# Tuning a minibinder against a protein-tyrosine-phosphatase

The target was a protein-tyrosine-phosphatase from Cytophagales.

Target sequence: MIKVLYICLGNICRSPLAEAIMRQLVEEEGLSDKFEIDSCGTAAYHIGETPDERTLANARKNGIEINHRGRQFSTLDFEQFDYLLTMDDANFRKVKALQNGKGDYKLGKLRDFDEEGIGQDVPDPYYGGPEGFQHVFDLLMRSNKALLQSLKEAHQLV

Starting minibinder sequence: DQALVERFDRLALRLHQSLRRQGKPFEAHKLGQEVHNALVQLMTSDNREAMIEAVRELVREAEAAENQ

Folding the sequences together gives this model.
């Protein structure tokens, strides 16, 4: 079982969509029984809430279903997940600062798996219009495809 | 240190909720980002000036929001 956790600030715009995209990608390849996928936020602002309506609208436009309610990152997640994938530098620094020596995982930024996006962020679309939300979708789709290929190689999936 | 981070988290949540109740979700989001970034700086550096400035700014913003 490969356990993947996506992390952003509020768990309403970026990480729930990243989770849903990967869930669909693994389903399309018949790998659903090999993956456990979740998302969370570094902040508590939207605990229990459904994703932002603009994210949901963009996901529907792109054929992606999101079934998630916001939750906050917990240090228990270090022991429950194999890959902790942050959306931006602030998310990364927050999670890194919470490390406690427990668990066996890889912490990084999602875009570092995409050769064309190494070092770059998935930007926060909150202040933008539909084009900003679509831009985030495109980045997440590309990055998740690259991530899935890397995980298949690392875990010898065919 | 850890207690200070927890105090900042609680303050940030209260301010965010207050601004949302006032019908100001964009301001709530911006304030949440600013506070969260300040908390990251506190957690990743031994910079007491940055900590003090972050607290003062949160207090000023909370007072401004309550006076609206």
């Amino acid at each position: 079982m490969i356990k993947v956790l996506y992390i952003c600030l509020g768990n309403i715009c970026r990480s729930p969509l990243a989770e849903a995209i990967m869930r669909q990608l693994v389903e399309e390849e018949g790998l659903s029984d090999k993956f456990e996928i979740d998302s969370c936020g570094t902040a508590a602002y939207h605990i229990g809430e459904t994703p932002d309506e603009r994210t949901l609208a963009n996901a529907r436009k792109n054929g992606i279903e999101i079934n998630h309610r916001g939750r906050q990152f917990s240090t228990l997640d270090f022991e429950q997940f194999d890959y902790l994938l942050t959306m931006d530098d602030a998310n990364f620094r927050k999670v890194k600062a919470l490390q406690n020596g427990k668990g066996d995982y890889k912490l990084g930024k999602l875009r570092d798996f995409d050769e064309e996006g190494i070092g770059q962020d998935v930007p926060d679309p909150y202040y933008g219009g539909p084009e900003g939300f679509q831009h985030v979708f495109d980045l997440l789709m590309r990055s998740n495809k690259a991530l899935l290929q890397s995980l298949k190689e690392a875990h010898q999936l065919v | 240190d850890q207690a200070l981070v927890e105090r900042f988290d609680r303050l940030a949540l209260r301010l965010h909720q207050s601004l949302r109740r006032q019908g100001k979700p964009f301001e709530a989001h911006k304030l949440g980002q600013e506070v969260h970034n300040a908390l990251v700086q506190l957690m990743t550096s031994d910079n007491r000036e940055a900590m003090i400035e972050a607290v003062r700014e949160l207090v000023r913003e909370a007072e401004a929001a309550e006076n609206q």

Every structure and outcome here reflects how a prediction model saw the interface, and none was measured in a lab.

## Trial 1: p.His29Met and p.His36Asp

The calculation strongly disfavored p.His29Met with p.His36Asp relative to the starting design. On the binder's second helix, His29 had hydrogen-bonded to target Asp124 and rested against Tyr126 and Tyr127. Binder His36 had hydrogen-bonded to target Thr42 while touching Leu9, Ala43 and Lys94. The variant could not be placed reliably on the target. Methionine cannot reproduce histidine's hydrogen bond to an aspartate, but either mutation could have been responsible.

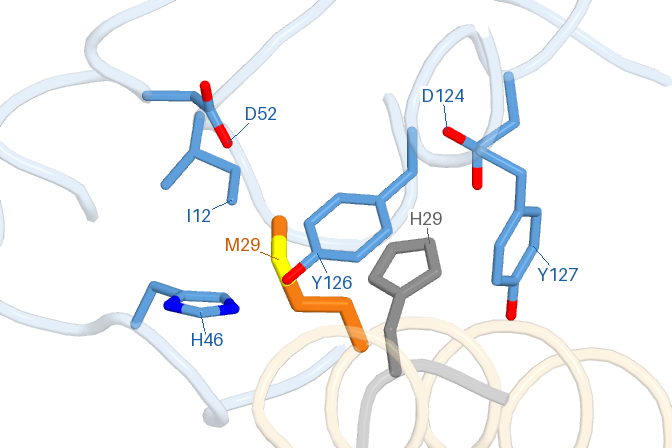
The p.His29Met mutation overlaid on the earlier pose, with the old side chain gray, the new one orange, and target residues including Asp124, Tyr126 and Tyr127 blue. Dashes in these pictures mark polar contacts in a single prediction; the text goes by what most predictions agree on, which may be fewer bonds.

## Trial 2: p.Arg20Tyr and p.Thr44Gln

With p.Arg20Tyr and p.Thr44Gln, the design was expected to be a much weaker binder than the start. Arg20, on the binder's first helix, had formed a salt bridge with target Glu49, whereas binder Thr44 only grazed target Ala97. No dependable binding arrangement emerged, plausibly because tyrosine lacks the positive charge that suits Glu49.

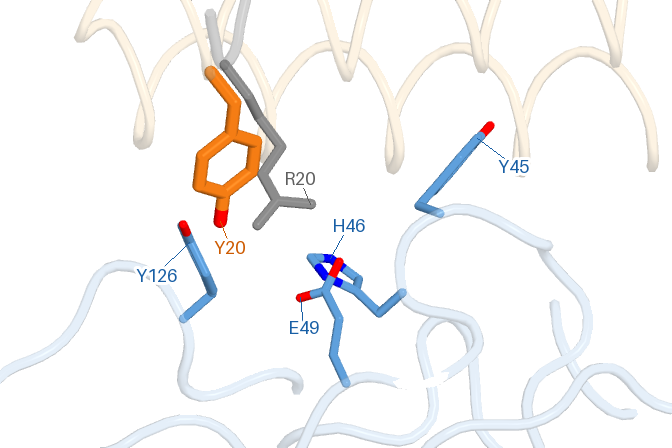
The p.Arg20Tyr mutation on the earlier pose, with target Tyr45, His46, Glu49 and Tyr126.

## Trial 3: p.Pro25Trp and p.His29Met

Pairing p.Pro25Trp with p.His29Met was heavily disfavored by the calculation. Binder Pro25 had only brushed target Tyr126, and tryptophan added considerable bulk there. Methionine again removed the binder's hydrogen-bonding ring beside target Asp124. The model was unsure where this variant sat, so the two effects stayed unresolved.

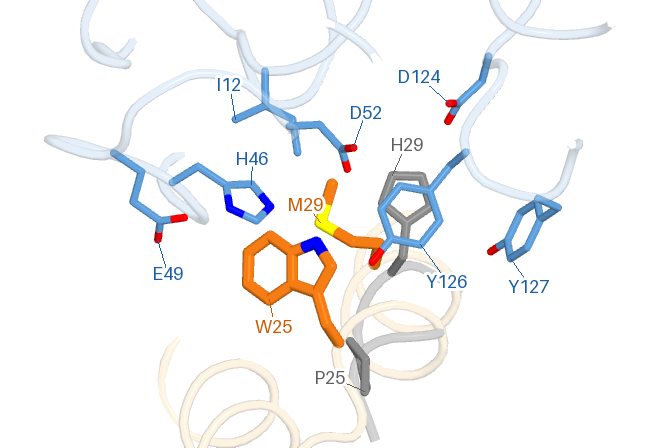
The p.Pro25Trp and p.His29Met mutations on the earlier pose, with target residues including Asp124, Tyr126 and Tyr127.

## Trial 4: p.His29Phe

On its own, p.His29Phe was expected to give a far weaker binder than the start, and it left the complex uncertain. Phenylalanine still offered a ring to target Tyr126 and Tyr127, but no hydrogen bond to Asp124. This suggested that ring packing alone was not enough at binder position 29.

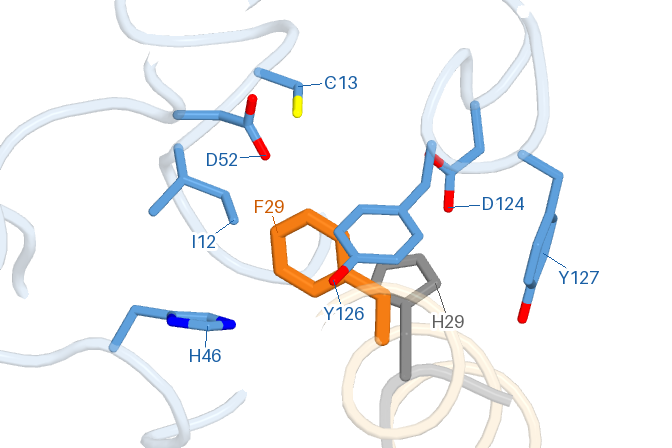
The p.His29Phe mutation on the earlier pose, with target residues including His46, Asp124, Tyr126 and Tyr127.

## Trial 5: p.Leu13Asp and p.Arg20His

The combination of p.Leu13Asp and p.Arg20His was strongly disfavored, and the calculation found no convincing placement. Leu13, on the binder's first helix, had lain against target Tyr45, a ring poorly suited to a charged aspartate. Histidine, shorter than arginine and mostly neutral, was also an unlikely partner for target Glu49. Either change could explain the result.

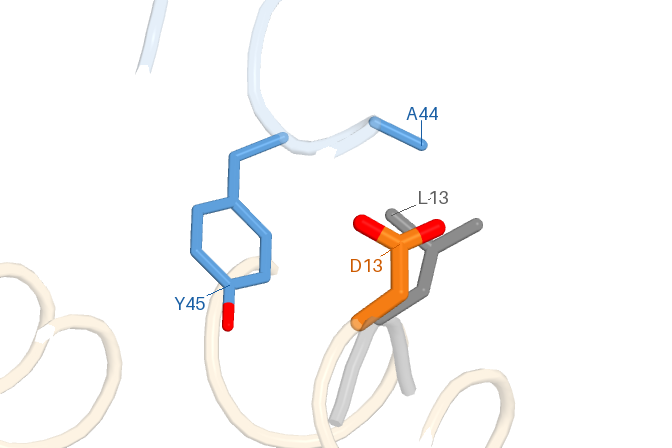
The p.Leu13Asp mutation beside target Ala44 and Tyr45.

## Trial 6: p.His36Glu and p.Asn37Asp

The design carrying p.His36Glu and p.Asn37Asp was expected to be a much stronger binder, and it became the running best. Binder Glu36 preserved the packing against target Leu9, Thr42 and Ala43, along with the hydrogen bond to Thr42. Where histidine had simply leaned on target Lys94, glutamate made a salt bridge.

Binder Asp37 only skimmed target Ala90, as asparagine had, and binder Met43 lost its contact with target Lys94. The new charge pair was the likeliest source of the gain, although the mutations were not tried separately.

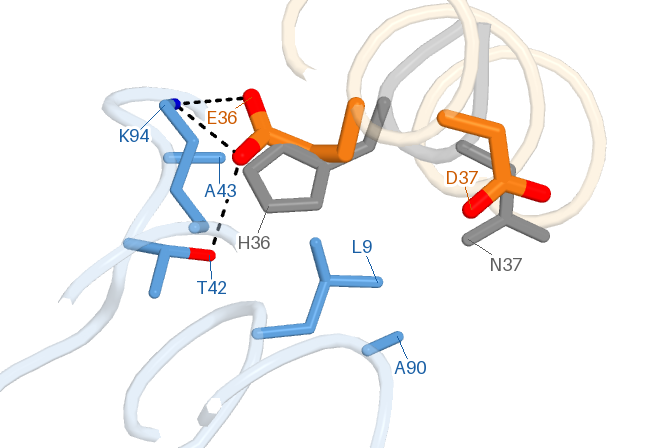
The p.His36Glu and p.Asn37Asp mutations with target Leu9, Thr42, Ala43, Ala90 and Lys94.

## Trial 7: p.Val59Ala

The calculation favored p.Val59Ala, which joined the running best. Position 59 lay on the binder's third helix, where neither valine nor alanine consistently touched the target. Elsewhere, binder Leu13 gained contact with target Ala44, and binder Gly32 recovered the backbone hydrogen bond to target Tyr45 seen at the start. A small shift in helix packing was possible, but the contacts offered no direct explanation.

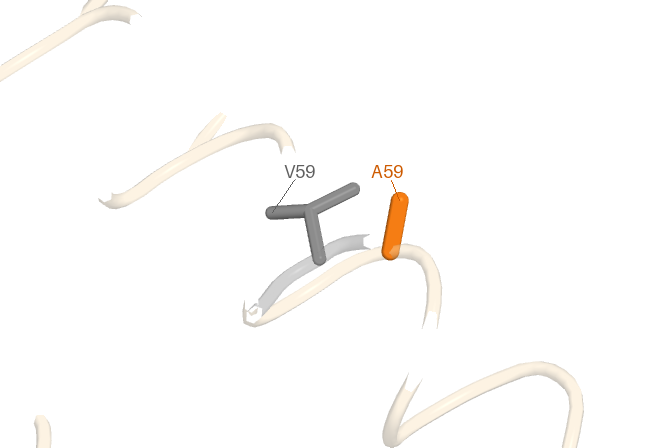
The p.Val59Ala mutation, with no target residue near enough to draw.

## Trial 8: p.Lys30Arg

Predicted binding was essentially unchanged by p.Lys30Arg, so the running best kept its lysine. Both versions of this second-helix residue made a backbone hydrogen bond with target Tyr127, which may explain why exchanging positive side chains mattered little. Binder Arg20 lost a hydrogen bond to the backbone of target Tyr45 at no evident cost.

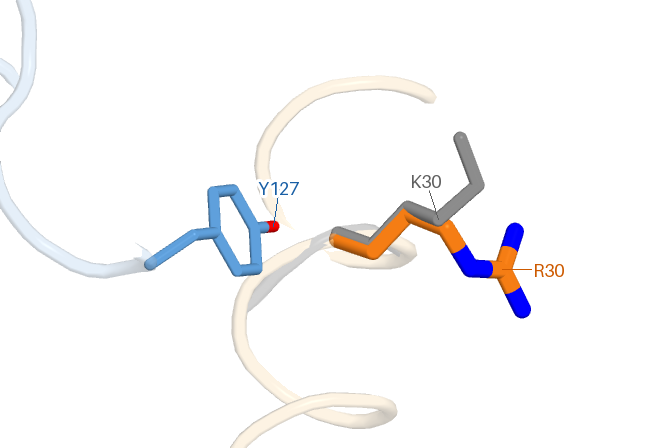
The p.Lys30Arg mutation beside target Tyr127.

## Trial 9: p.Gly32Pro and p.Asp37Glu

A much weaker binder was expected from p.Gly32Pro with p.Asp37Glu. Binder Gly32 had made a backbone hydrogen bond with target Tyr45, while binder Asp37 scarcely reached target Ala90 and Arg93. Proline tends to distort the middle of a helix, making it the likelier cause, though there was no trustworthy structure to confirm this.

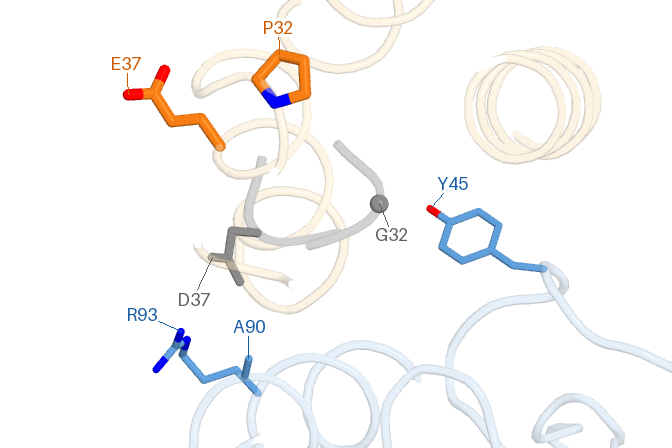
The p.Gly32Pro and p.Asp37Glu mutations on the earlier pose, with target Tyr45, Ala90 and Arg93.

## Trial 10: p.Asp9Glu and p.Asp46Gly

Together, p.Asp9Glu and p.Asp46Gly were favored by the calculation, and both were carried forward. On the binder's first helix, Asp9 had made only glancing contact with target Gln72 and Lys94. Glutamate, one carbon longer, formed a salt bridge with that lysine, which now had acidic partners on both interface helices.

Binder position 46, in a loop, had no lasting target contact before or after. Hydrogen bonds from binder Arg20 to the target Tyr45 backbone and from binder Glu36 to target Thr42 disappeared. The new bridge may have outweighed them, though the loop mutation could also have helped.

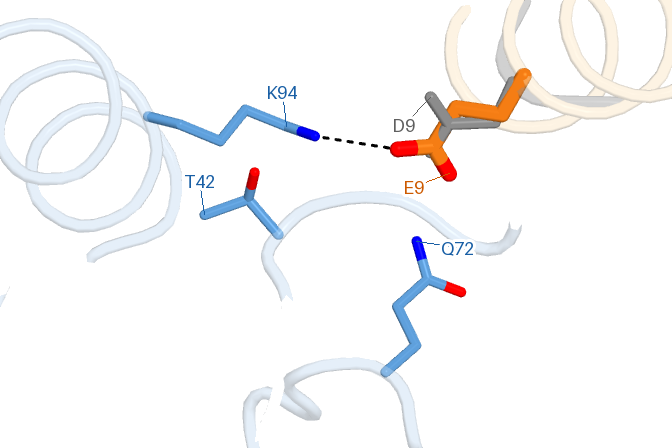
The p.Asp9Glu mutation with target Thr42, Gln72 and Lys94.

## Trial 11: p.Glu9Asp and p.Glu36His

Restoring two starting residues through p.Glu9Asp and p.Glu36His was expected to make a weaker binder than the running best. This time binder Asp9 did form a salt bridge with target Lys94, plus a hydrogen bond to Gln72, so aspartate was not simply too short. Binder His36 regained the hydrogen bond to target Thr42 but met Lys94 without a salt bridge.

Packing also increased at binder Ala12, Gln33 and Met43. The decline despite these additions suggested that the charge at position 36 was worth more than the extra contact.

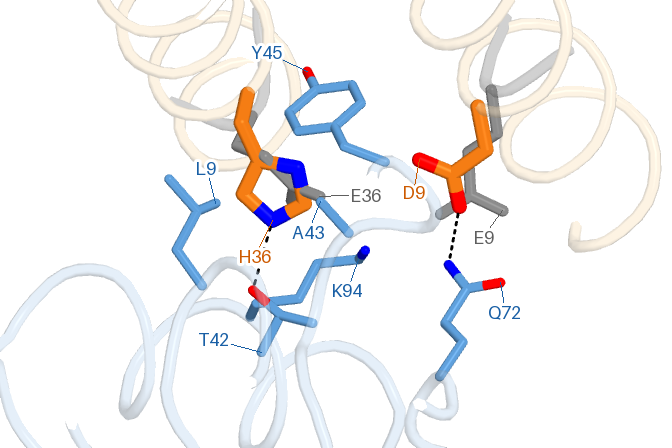
The p.Glu9Asp and p.Glu36His mutations with target residues including Thr42, Gln72 and Lys94.

## Trial 12: p.Leu13Ile and p.His29Tyr

The calculation disfavored p.Leu13Ile with p.His29Tyr. Binder Ile13 lay against target Ala44 and Tyr45, as leucine had. Binder Tyr29 kept the hydrogen bond to target Asp124 and the packing on Tyr126 and Tyr127, and also pressed against Leu9 and Asp124.

Target Tyr45 gained contact with binder Ala12 but lost its backbone hydrogen bond with binder Gly32. The larger ring or the differently branched isoleucine may have nudged the helices, but the contacts did not clearly account for the decline.

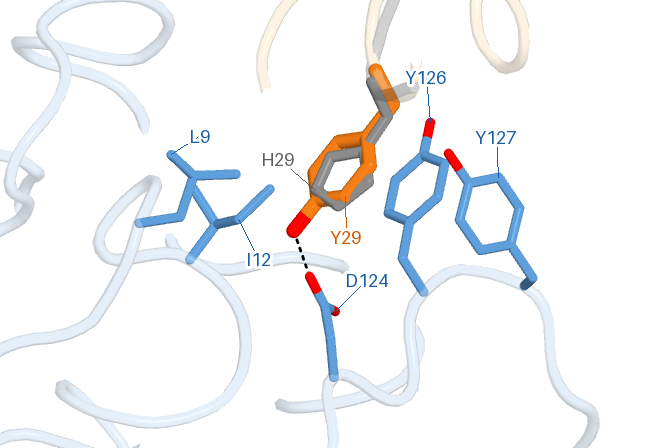
The p.His29Tyr mutation with target Leu9, Ile12, Asp124, Tyr126 and Tyr127.

## Trial 13: p.His16Leu and p.Arg20Asn

The variant with p.His16Leu and p.Arg20Asn was expected to bind far more weakly, and its position on the target was unresolved. On the binder's first helix, His16 had packed against target Tyr45, and leucine replaced its flat ring with a branched chain. At binder position 20, neutral asparagine could not sustain the salt bridge to target Glu49. Both losses may have contributed.

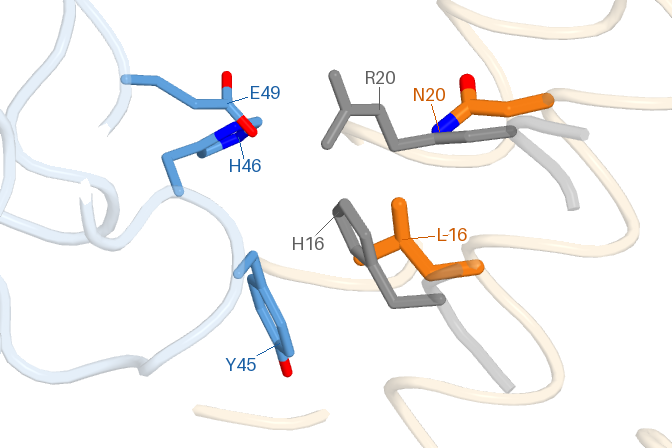
The p.His16Leu and p.Arg20Asn mutations with target Tyr45, His46 and Glu49.

## Trial 14: p.Glu36Lys and p.Leu39Phe

Introducing p.Glu36Lys and p.Leu39Phe was sharply disfavored by the calculation, which yielded no credible complex. Lysine at binder position 36 would turn the attraction to target Lys94 into repulsion. Binder Leu39 had hardly touched that same lysine, and a bulkier phenylalanine may have added crowding.

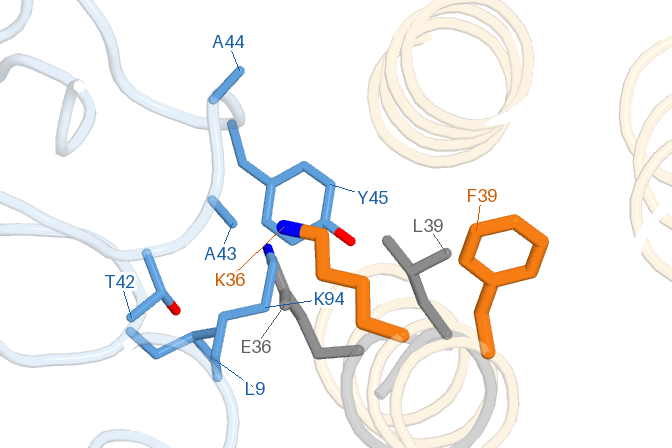
The p.Glu36Lys and p.Leu39Phe mutations on the earlier pose, with target residues including Thr42, Tyr45 and Lys94.

## Trial 15: p.Glu36Gly

The single mutation p.Glu36Gly was expected to produce a much weaker binder. Without a side chain, the position lost its packing against target Leu9 and Ala43 and its salt bridge to Lys94. Binder Gly32 also lost its backbone hydrogen bond with target Tyr45. This isolated the importance of binder Glu36, although glycine's tendency to loosen helices may have added to the damage.

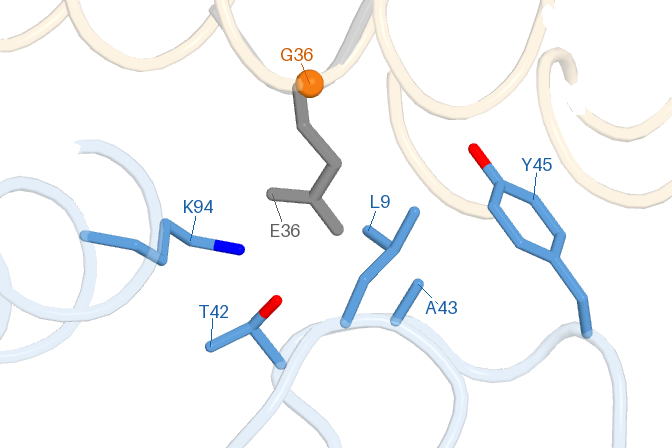
The p.Glu36Gly mutation with target Leu9, Thr42, Ala43, Tyr45 and Lys94.

## Trial 16: p.Ala12Met and p.Arg20Tyr

Against the running best, the calculation strongly disfavored p.Ala12Met with p.Arg20Tyr. Binder Met12 settled against target Tyr45, which alanine had only grazed. Binder Tyr20, however, gave up the salt bridge to target Glu49 and found no stable replacement. Contacts also shifted around binder Gln33 and Glu36. The added nonpolar packing apparently could not make up for the missing charge pair.

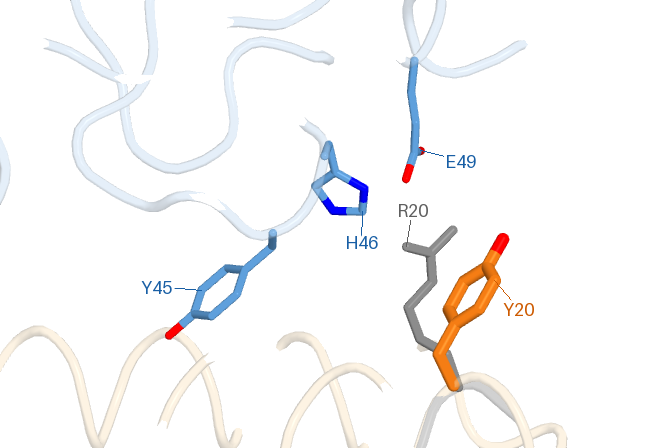
The p.Arg20Tyr mutation with target Tyr45, His46 and Glu49.

## Trial 17: p.Arg20Lys and p.His29Asn

With p.Arg20Lys and p.His29Asn, a far weaker binder was expected. Binder Lys20 maintained the salt bridge to target Glu49. Binder Asn29 hydrogen-bonded to target His46 and Tyr126 and made a backbone hydrogen bond with Tyr127, but no longer bonded to Asp124 or packed against Tyr127.

Among other shifts, binder Gln33 lost its hydrogen bond to target Tyr127. The rearrangement around position 29 seemed the likelier cause, though a cost from lysine could not be excluded.

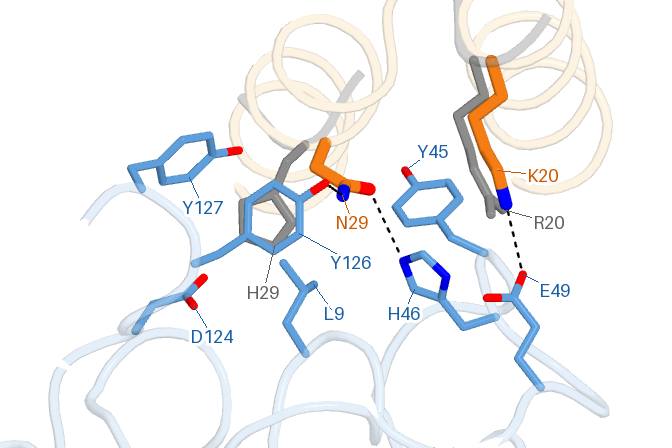
The p.Arg20Lys and p.His29Asn mutations with target residues including His46, Glu49, Asp124, Tyr126 and Tyr127.

## The overall best design

The best design came from trial 10 and carried p.Asp9Glu, p.His36Glu, p.Asn37Asp, p.Asp46Gly and p.Val59Ala. It was expected to be a much stronger binder than the start, and its interface was predicted with confidence.

Final sequence: DQALVERFERLALRLHQSLRRQGKPFEAHKLGQEVEDALVQLMTSGNREAMIEAVRELAREAEAAENQ

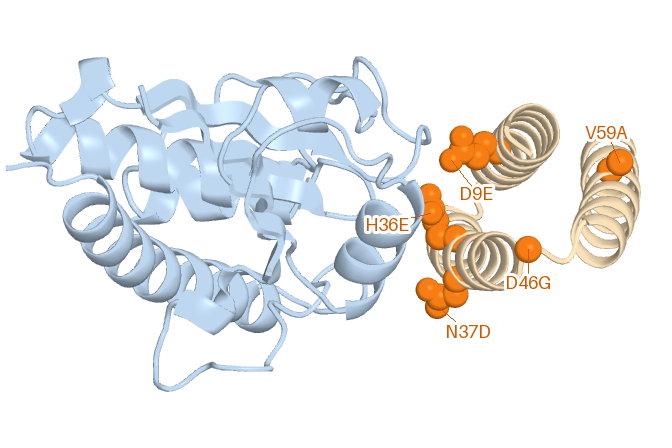
The final complex, with the target pale blue, the binder pale orange, and side chains that differ from the start as orange spheres.

## What this target wants from a binder

The predictions favored matching the target's charges: glutamates at binder positions 9 and 36 for target Lys94, and arginine at binder position 20 for target Glu49. Every variant that replaced that arginine fared far worse, although each carried a second mutation.

At binder position 29, they favored histidine, a compact ring that hydrogen-bonded to target Asp124 while lying against Tyr126 and Tyr127. Binder Phe26 added aromatic packing on that loop, polar Gln33 added hydrogen bonds, and position 30 accepted lysine or arginine. Target Tyr45 was held by the binder's nonpolar Leu13, the ring of His16 and the backbone hydrogen bond at Gly32. The binder's hydrophobic Val40 and Met43, never varied, covered the target helix bearing Arg93, Lys94, Ala97 and Leu98.

The clearest things to avoid in the binder were phenylalanine at 29 and glycine at 36, each disfavored alone. Paired mutations also argued against aspartate at 13, proline at 32 and lysine at 36. Overall, the predictions favored keeping the specific salt bridges and the hydrogen bond to target Asp124 over trading them for extra packing.